# Changes to an antibody Fv against a DUF1934 protein

The target was a DUF1934 domain-containing protein from Bacillaceae, possibly just one domain of it. All structures and binding effects were computed, not measured.

Target sequence: MSNQVLNVDISVDTEIKDPNGTEEVISRQEKGSYIQRGSLHLIKYKEEMEEVGVVHTTVIITGEKITLKREGPVKMHQVFRIGANTESIYRHPYGQFRMETRTNRMEYYKGEGNRSGKIFIQYEVVLNEDEPREHTLEMKFKEEDA

Starting Fv: VH: QVQLKQSDAELVKPGASVKISCKASGYDYTDYLMHWVKQKPEQGLDWIGYILLIFGYIKYNEKFKDKVTLTADKSSSTASMHLNSLTSEDSAVYFCKRVIPGYFYWGQGTTLTVSS VL: DILMTQSHKFMSTSVGDRVSITCKASQDIGNLLAWYQQKPGRSPKVLIYSASSRYTGVPDRFTGSGSGTDFTLTISNVQSEDLTDYFCQQLNINSVTFGVGTKLELK

This is the structural model for those sequences.
Amino acid sequence: MSNQVLNVDISVDTEIKDPNGTEEVISRQEKGSYIQRGSLHLIKYKEEMEEVGVVHTTVIITGEKITLKREGPVKMHQVFRIGANTESIYRHPYGQFRMETRTNRMEYYKGEGNRSGKIFIQYEVVLNEDEPREHTLEMKFKEEDA
Amino acid sequence: QVQLKQSDAELVKPGASVKISCKASGYDYTDYLMHWVKQKPEQGLDWIGYILLIFGYIKYNEKFKDKVTLTADKSSSTASMHLNSLTSEDSAVYFCKRVIPGYFYWGQGTTLTVSS
Amino acid sequence: DILMTQSHKFMSTSVGDRVSITCKASQDIGNLLAWYQQKPGRSPKVLIYSASSRYTGVPDRFTGSGSGTDFTLTISNVQSEDLTDYFCQQLNINSVTFGVGTKLELK
């Protein structure tokens, strides 16, 4: 059973396509931690919202499920599971959305020595029963340079 | 400090289309709402819609959904509003507005004049 | 959509007076309401958010009150610079609407 804690550099890239072919790419670089306890893998980082506060993000990787949890000025608990249509609530300070997530592809790779890794998820998101939007998420982490 | 800088005033002919842009500076966070608001001379404020970038989600006021298309380009930190099939009723000042509790930012406004 | 009604388009007052501007929502919006001041040729400026929270730099003479459907902006000791337009806005992420505005004029 493997236990590990690393300080990591994290990149998050999300491509979003609407039904009309319009594409948006959202990219983010953060510093955080990678925690492994047996078969449980966690990635944690903070997103500072200037003048508002901090969003604490935890990515939980277990077996056949990945959970993206955000807490702070916004709150979200998004579950990714192949072949499932999962439901959650996106809580914004001015209201909430009912969110549906349909996961089409989900992959998790570890680099040599468990000092790096990559998450790849392809999924659809539906907010308040509006038209679905296709998302492709790529998250990479690697041990922070000394 | 967040600042919203809008494109210059436009003078256009009926039937044309126009793009009004709003560039956000000093911040790269996607959970904020970018709203658009219309104000005709000596009249109130009329909400057009918003973009929530984290999901690429756009909400329109039903009144404007056939007139307006909202877009955003994250790499340039610019939100844009396209207005089609312009008429004199579209002559107004248009504002972008970025909001989260305790922090309200408005652009300076873009005057659109539709005249033959 | 949630209609925001400001029952008076114009209100007259004198410098030094106390005036109350009202706004009524067609549905319960909790405290998701903002009040704005707008001077001619300028962008709106927020005075009150969350129904009663004063925005940074706004003078103490501006007070917001109410919840649910009935909301009030009170200006105590009216100053000459306060003689301008005031709008309410409900802020629910699923339905965003403004009141039509109230113009505060010198009596």

Numbering runs sequentially along each chain. Binder residues carry HC (heavy chain) or LC (light chain); unprefixed residues belong to the target.

The starting Fv sat across the target's strands and neighbouring loops. HC Asp31 formed a salt bridge with Arg70, and HC Phe55 lay among Met76, Tyr90, Met99 and Leu127. CDR-H3, CDR-L1 and CDR-L3 gathered around Tyr94, while Glu50 and Glu51 made hydrogen bonds to the HC. This design was the first baseline, the best so far against which each step was judged.

## Step 1: HC P101G

After HC P101G, the interface was predicted to be about as stable as before. In CDR-H3, the proline ring had rested against Pro93 and Tyr94. Glycine gave up that packing but made a backbone hydrogen bond to Tyr94, which may have compensated. The baseline stood.

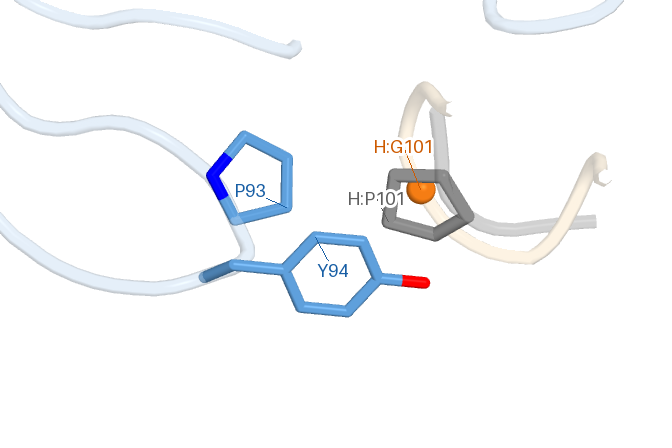
HC P101G beside target Pro93 and Tyr94, with the old side chain gray, the new one orange and target residues blue. Only one of the repeated predictions is pictured each time, with dashes for its possible hydrogen bonds; only those that persist from model to model count as bonds in the text.

## Step 2: LC I93L

LC I93L left predicted affinity essentially unchanged. This CDR-L3 position lost its contact with Gly95 but kept His92, Tyr94 and Phe97, along with the backbone-to-backbone hydrogen bond to Tyr94. Nearby, HC Phe104 reached Tyr94 as HC Pro101 traded it for Val52. Either hydrophobic isomer seemed to fit, and isoleucine stayed.

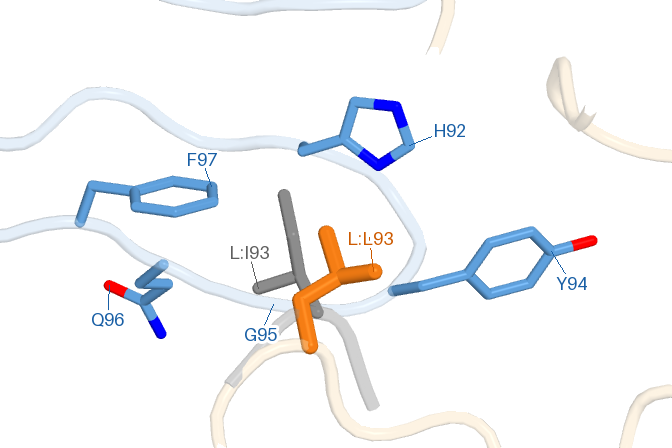
LC I93L against the target stretch from His92 to Phe97.

## Step 3: HC L33T/Y57W and LC L91I/I93H

With HC L33T/Y57W and LC L91I/I93H, the complex was expected to be far less stable. The variant could not be placed reliably on the target. All four original residues had touched the His92–Phe97 stretch, with HC Tyr57 also reaching Leu127 and Asp130. Altering shape and polarity together may have spoiled that fit, but no single change could be blamed. None was kept.

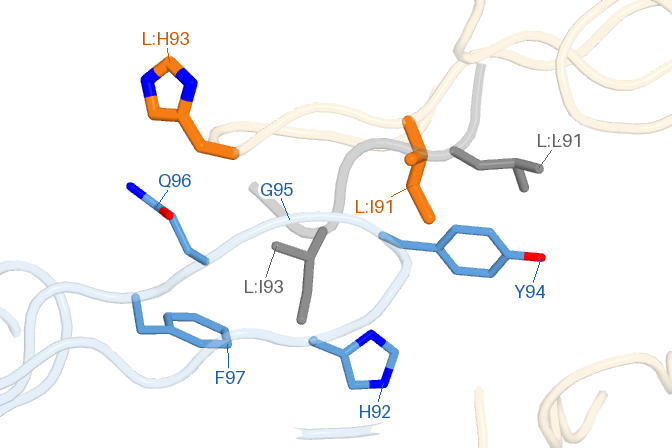
LC I93H and L91I near the target's His92–Phe97 stretch, with the variant laid onto the earlier pose.

## Step 4: HC F55K

HC F55K gave a much poorer predicted binder than the baseline, with no dependable binding arrangement. The phenylalanine in CDR-H2 had nestled among Met76, Tyr90, Met99 and Leu127. Lysine probably failed because it removed the ring and brought a charge into largely nonpolar surroundings. Phenylalanine stayed.

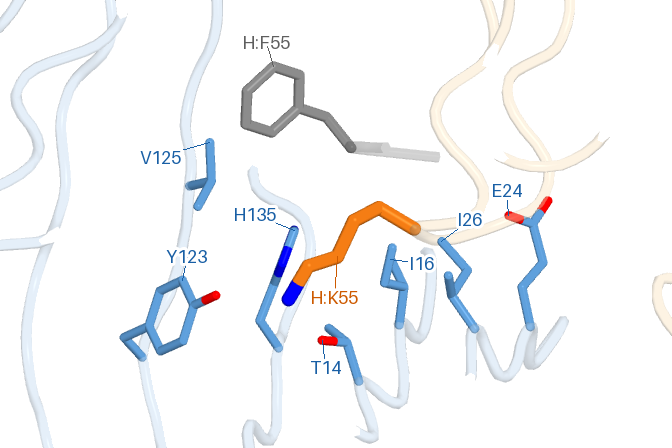
HC F55K laid onto the earlier pose, near target Ile16, Glu24, Ile26, Val125 and His135.

## Step 5: HC I100V

HC I100V was a probable wash in the prediction. The shorter CDR-H3 side chain kept Val52 and lost Pro93, while its backbone gained a hydrogen bond to Tyr94. HC Pro101 again shifted from Tyr94 to Val52. The loop appeared to absorb the loss of one carbon, and the baseline held.

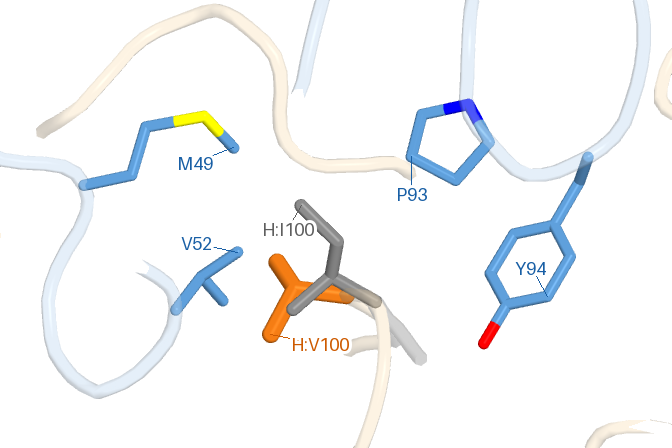
HC I100V among target Met49, Val52, Pro93 and Tyr94.

## Step 6: LC N92V

The modelled interface after LC N92V was about as stable as before. Asparagine and valine both only grazed Tyr94, so the polarity of this CDR-L3 position probably mattered little. The change was not kept.

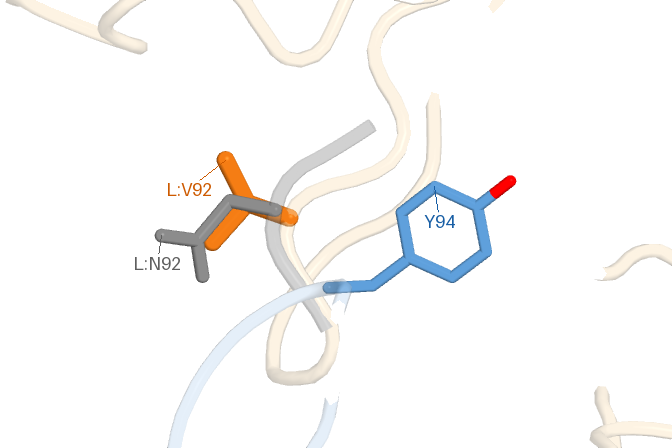
LC N92V next to target Tyr94.

## Step 7: HC G56L

HC G56L improved predicted affinity. Glycine had offered only a backbone hydrogen bond to Arg133. Leucine preserved it and extended CDR-H2 onto Ile16, Asp18 and Glu24, presumably covering unused surface on the hydrophobic Ile16 and the carbon stems of the two acids. The gain came despite two new like-charge approaches, HC Asp31 to Glu47 and HC Asp73 to Glu24. This became the baseline.

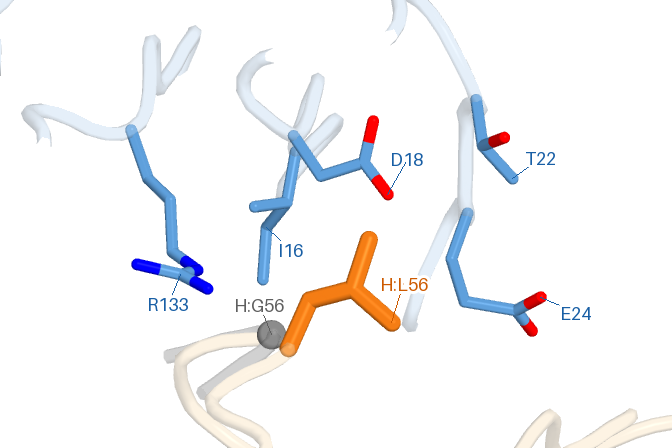
HC G56L with target Ile16, Asp18, Thr22, Glu24 and Arg133.

## Step 8: HC G102H

With HC G102H, the complex was expected to be about as stable as the baseline. The CDR-H3 glycine had made no consistent contact, whereas histidine hydrogen-bonded to Tyr94. HC Phe104 also met Tyr94, and HC Tyr29 bonded to the Glu50 backbone. Losses elsewhere may have cancelled these gains: the salt bridge from HC Arg98 to Glu51, and packing of HC Leu52 on Tyr90 and HC Leu56 on Asp18. The baseline stood.

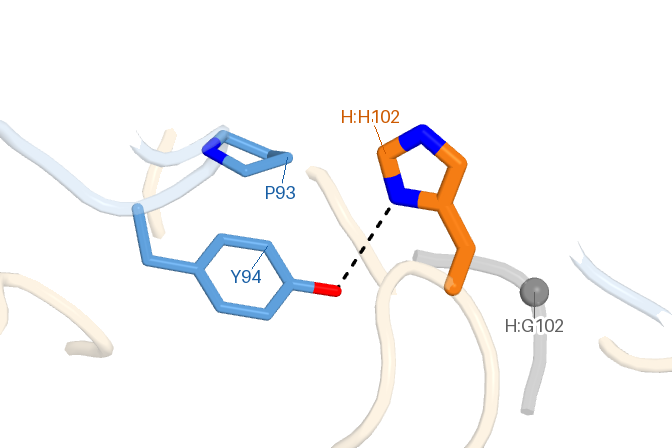
HC G102H beside target Pro93 and Tyr94.

## Step 9: HC Y32K/L56G/P101G/Y103H

HC Y32K/L56G/P101G/Y103H was predicted to bind far worse than the baseline, and its placement was uncertain. Reverting HC Leu56 undid the gain of step 7, while HC P101G alone had been neutral. The two tyrosines had covered Met49 through Val52, each bonding to the target's backbone. Losing them plausibly contributed, though neither was tested alone. The set was dropped.

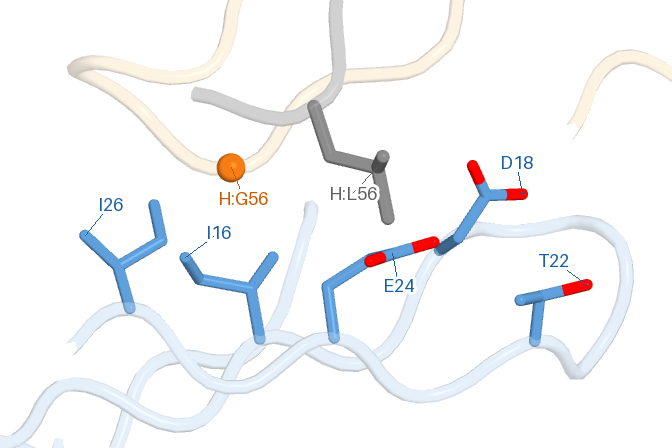
HC L56G near target Ile16, Asp18, Thr22, Glu24 and Ile26.

## Step 10: HC D31G/L52F/L56F and LC N94Y

HC D31G/L52F/L56F with LC N94Y brought a large predicted impairment, leaving no trustworthy model of the complex. Glycine removed the carboxylate that had paired with Arg70. Bulkier rings replaced HC Leu52, against Tyr90 and Phe97, and HC Leu56, against Ile16. LC Asn94 had hydrogen-bonded to Asn128 and the Gln96 backbone. Lost polar bonds or crowding could each have been responsible, and nothing was kept.

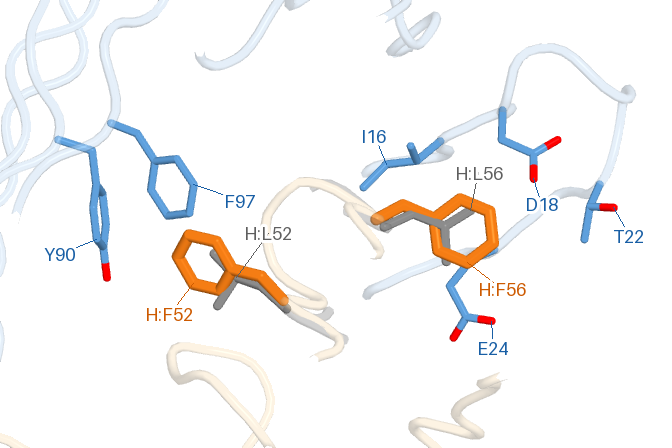
HC L56F and L52F with target Ile16, Asp18, Thr22, Glu24, Tyr90 and Phe97.

## Step 11: HC D31N

After HC D31N, the interface was predicted to be far less stable. The CDR-H1 asparagine kept the hydrogen bond to Tyr90 and touched Met49, but lost the Arg70 salt bridge, the Val74 contact and the backbone bond to His92. HC Tyr29, Leu52 and Tyr103 each lost a contact too. Since the two side chains are nearly the same size, the negative charge seemed to anchor this region, even with Glu47 close by. Aspartate stayed.

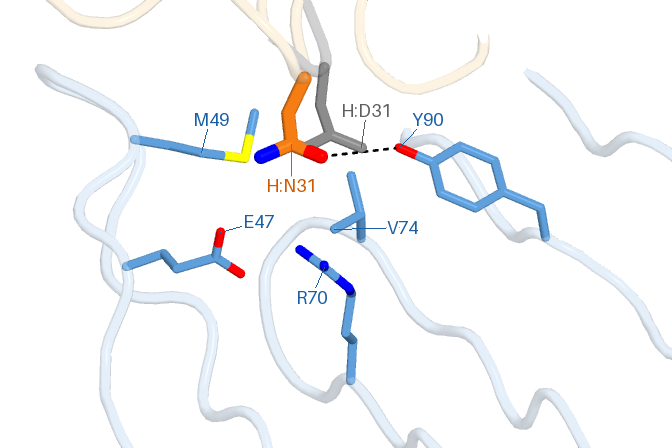
HC D31N among target Glu47, Met49, Arg70, Val74 and Tyr90.

## Step 12: HC I58D

HC I58D raised predicted affinity. Isoleucine had merely brushed Arg133, whereas aspartate formed a salt bridge with it, likely a better use of a CDR-H2 position facing a positive charge. HC Tyr27 also gained packing on Glu50, while HC Leu52 slipped from Tyr90 and HC Val99 from Tyr94. The change joined HC G56L in the baseline.

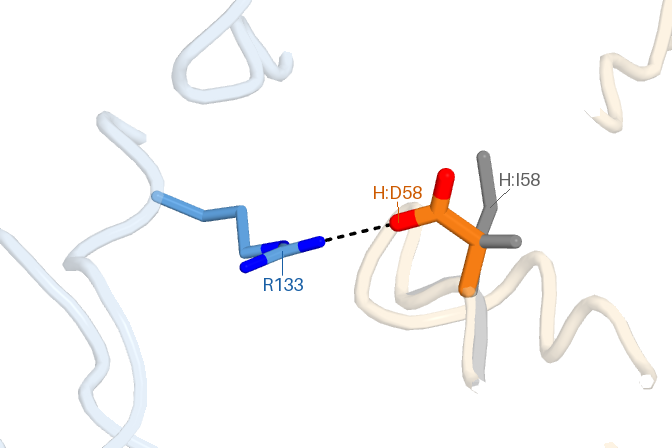
HC I58D facing target Arg133.

## Step 13: HC F55Y/P101M and LC L32I/I93L

With HC F55Y/P101M and LC L32I/I93L, the complex was expected to be much less stable. No convincing placement emerged. Tyrosine added a hydroxyl to the mostly nonpolar pocket of HC Phe55, a possible cause given step 4. The other three positions had all touched Tyr94, and only LC I93L had been tried alone, with little effect. The cause remained unresolved, and the baseline held.

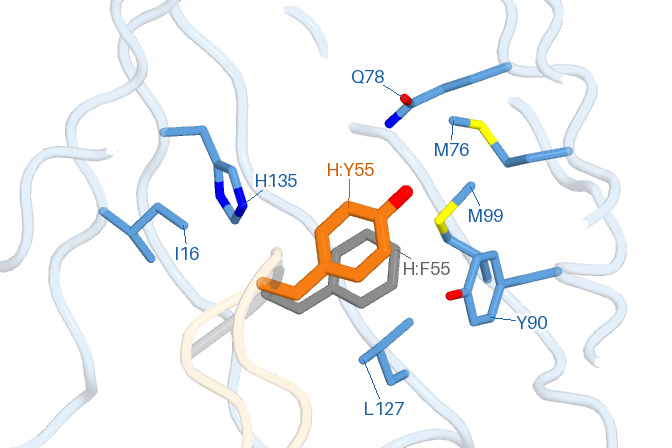
HC F55Y with target Ile16, Met76, Gln78, Tyr90, Met99, Leu127 and His135.

## Step 14: HC V99E/P101G/G102H and LC I93V

HC V99E/P101G/G102H with LC I93V gave a better predicted binder than the baseline. HC Glu99 and Gly101 only skimmed the His92–Tyr94 stretch, while HC His102 made a backbone hydrogen bond to Tyr94. LC Val93 lost His92 and Gln96 but kept Gly95, Phe97 and both its packing and its backbone bond with Tyr94.

Elsewhere, HC Tyr50 gained Phe97, HC Leu52 regained Tyr90 and HC Gln1 bonded to Glu51, while HC Tyr32 and Tyr57 lost hydrogen bonds to Glu50 and Asp130. The contacts did not clearly explain the gain. HC P101G and G102H had each been neutral on earlier baselines, and the other two were never isolated. All four were carried forward.

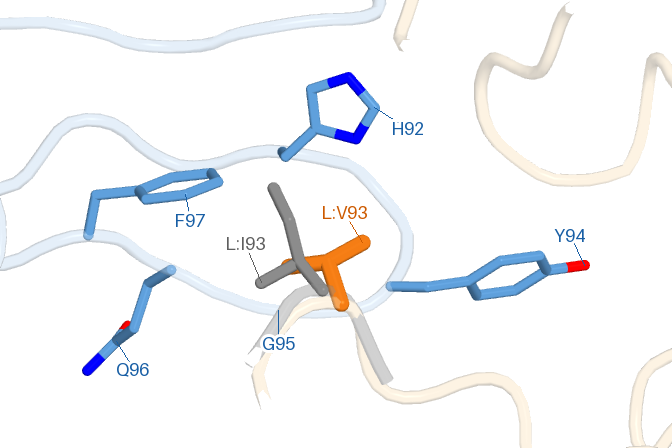
LC I93V against the target stretch from His92 to Phe97.

## The final design

The best design carried HC G56L/I58D/V99E/P101G/G102H and LC I93V. It was predicted to bind far better than the start, with a confidently modelled interface.

Final Fv: VH: QVQLKQSDAELVKPGASVKISCKASGYDYTDYLMHWVKQKPEQGLDWIGYILLIFLYDKYNEKFKDKVTLTADKSSSTASMHLNSLTSEDSAVYFCKREIGHYFYWGQGTTLTVSS VL: DILMTQSHKFMSTSVGDRVSITCKASQDIGNLLAWYQQKPGRSPKVLIYSASSRYTGVPDRFTGSGSGTDFTLTISNVQSEDLTDYFCQQLNVNSVTFGVGTKLELK

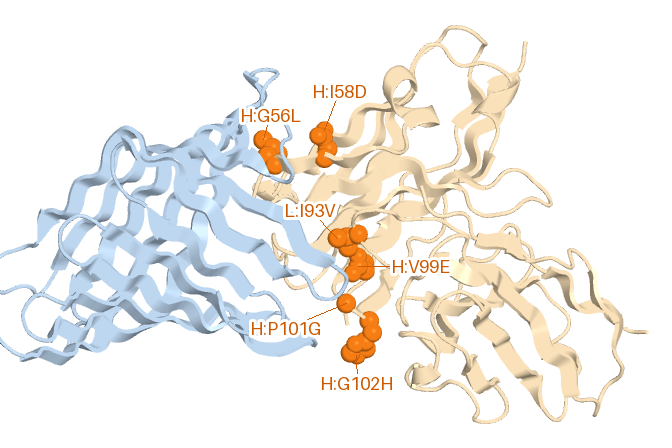
The whole final complex, with the target pale blue, the binder pale orange and side chains that differ from the start as orange spheres.

## What the target wants

The predictions favored two anchors: aspartate at HC 31, paired with Arg70, and phenylalanine at HC 55, among Met76, Tyr90, Met99, Val125 and Leu127. They also rewarded leucine at HC 56, reaching Ile16, and aspartate at HC 58, facing Arg133.

Around Tyr94 there was more latitude. Aliphatic side chains suited LC 93, which kept its backbone bond to Tyr94 as isoleucine, leucine or valine. Single changes at HC 100–102 and LC 92 made little predicted difference.

The predictions argued against neutralizing HC Asp31 or putting a charge at HC 55. More tentatively, they discouraged replacing several established contact residues at once, such as the HC tyrosines over Met49–Val52 or the hydrophobic residues along His92–Phe97.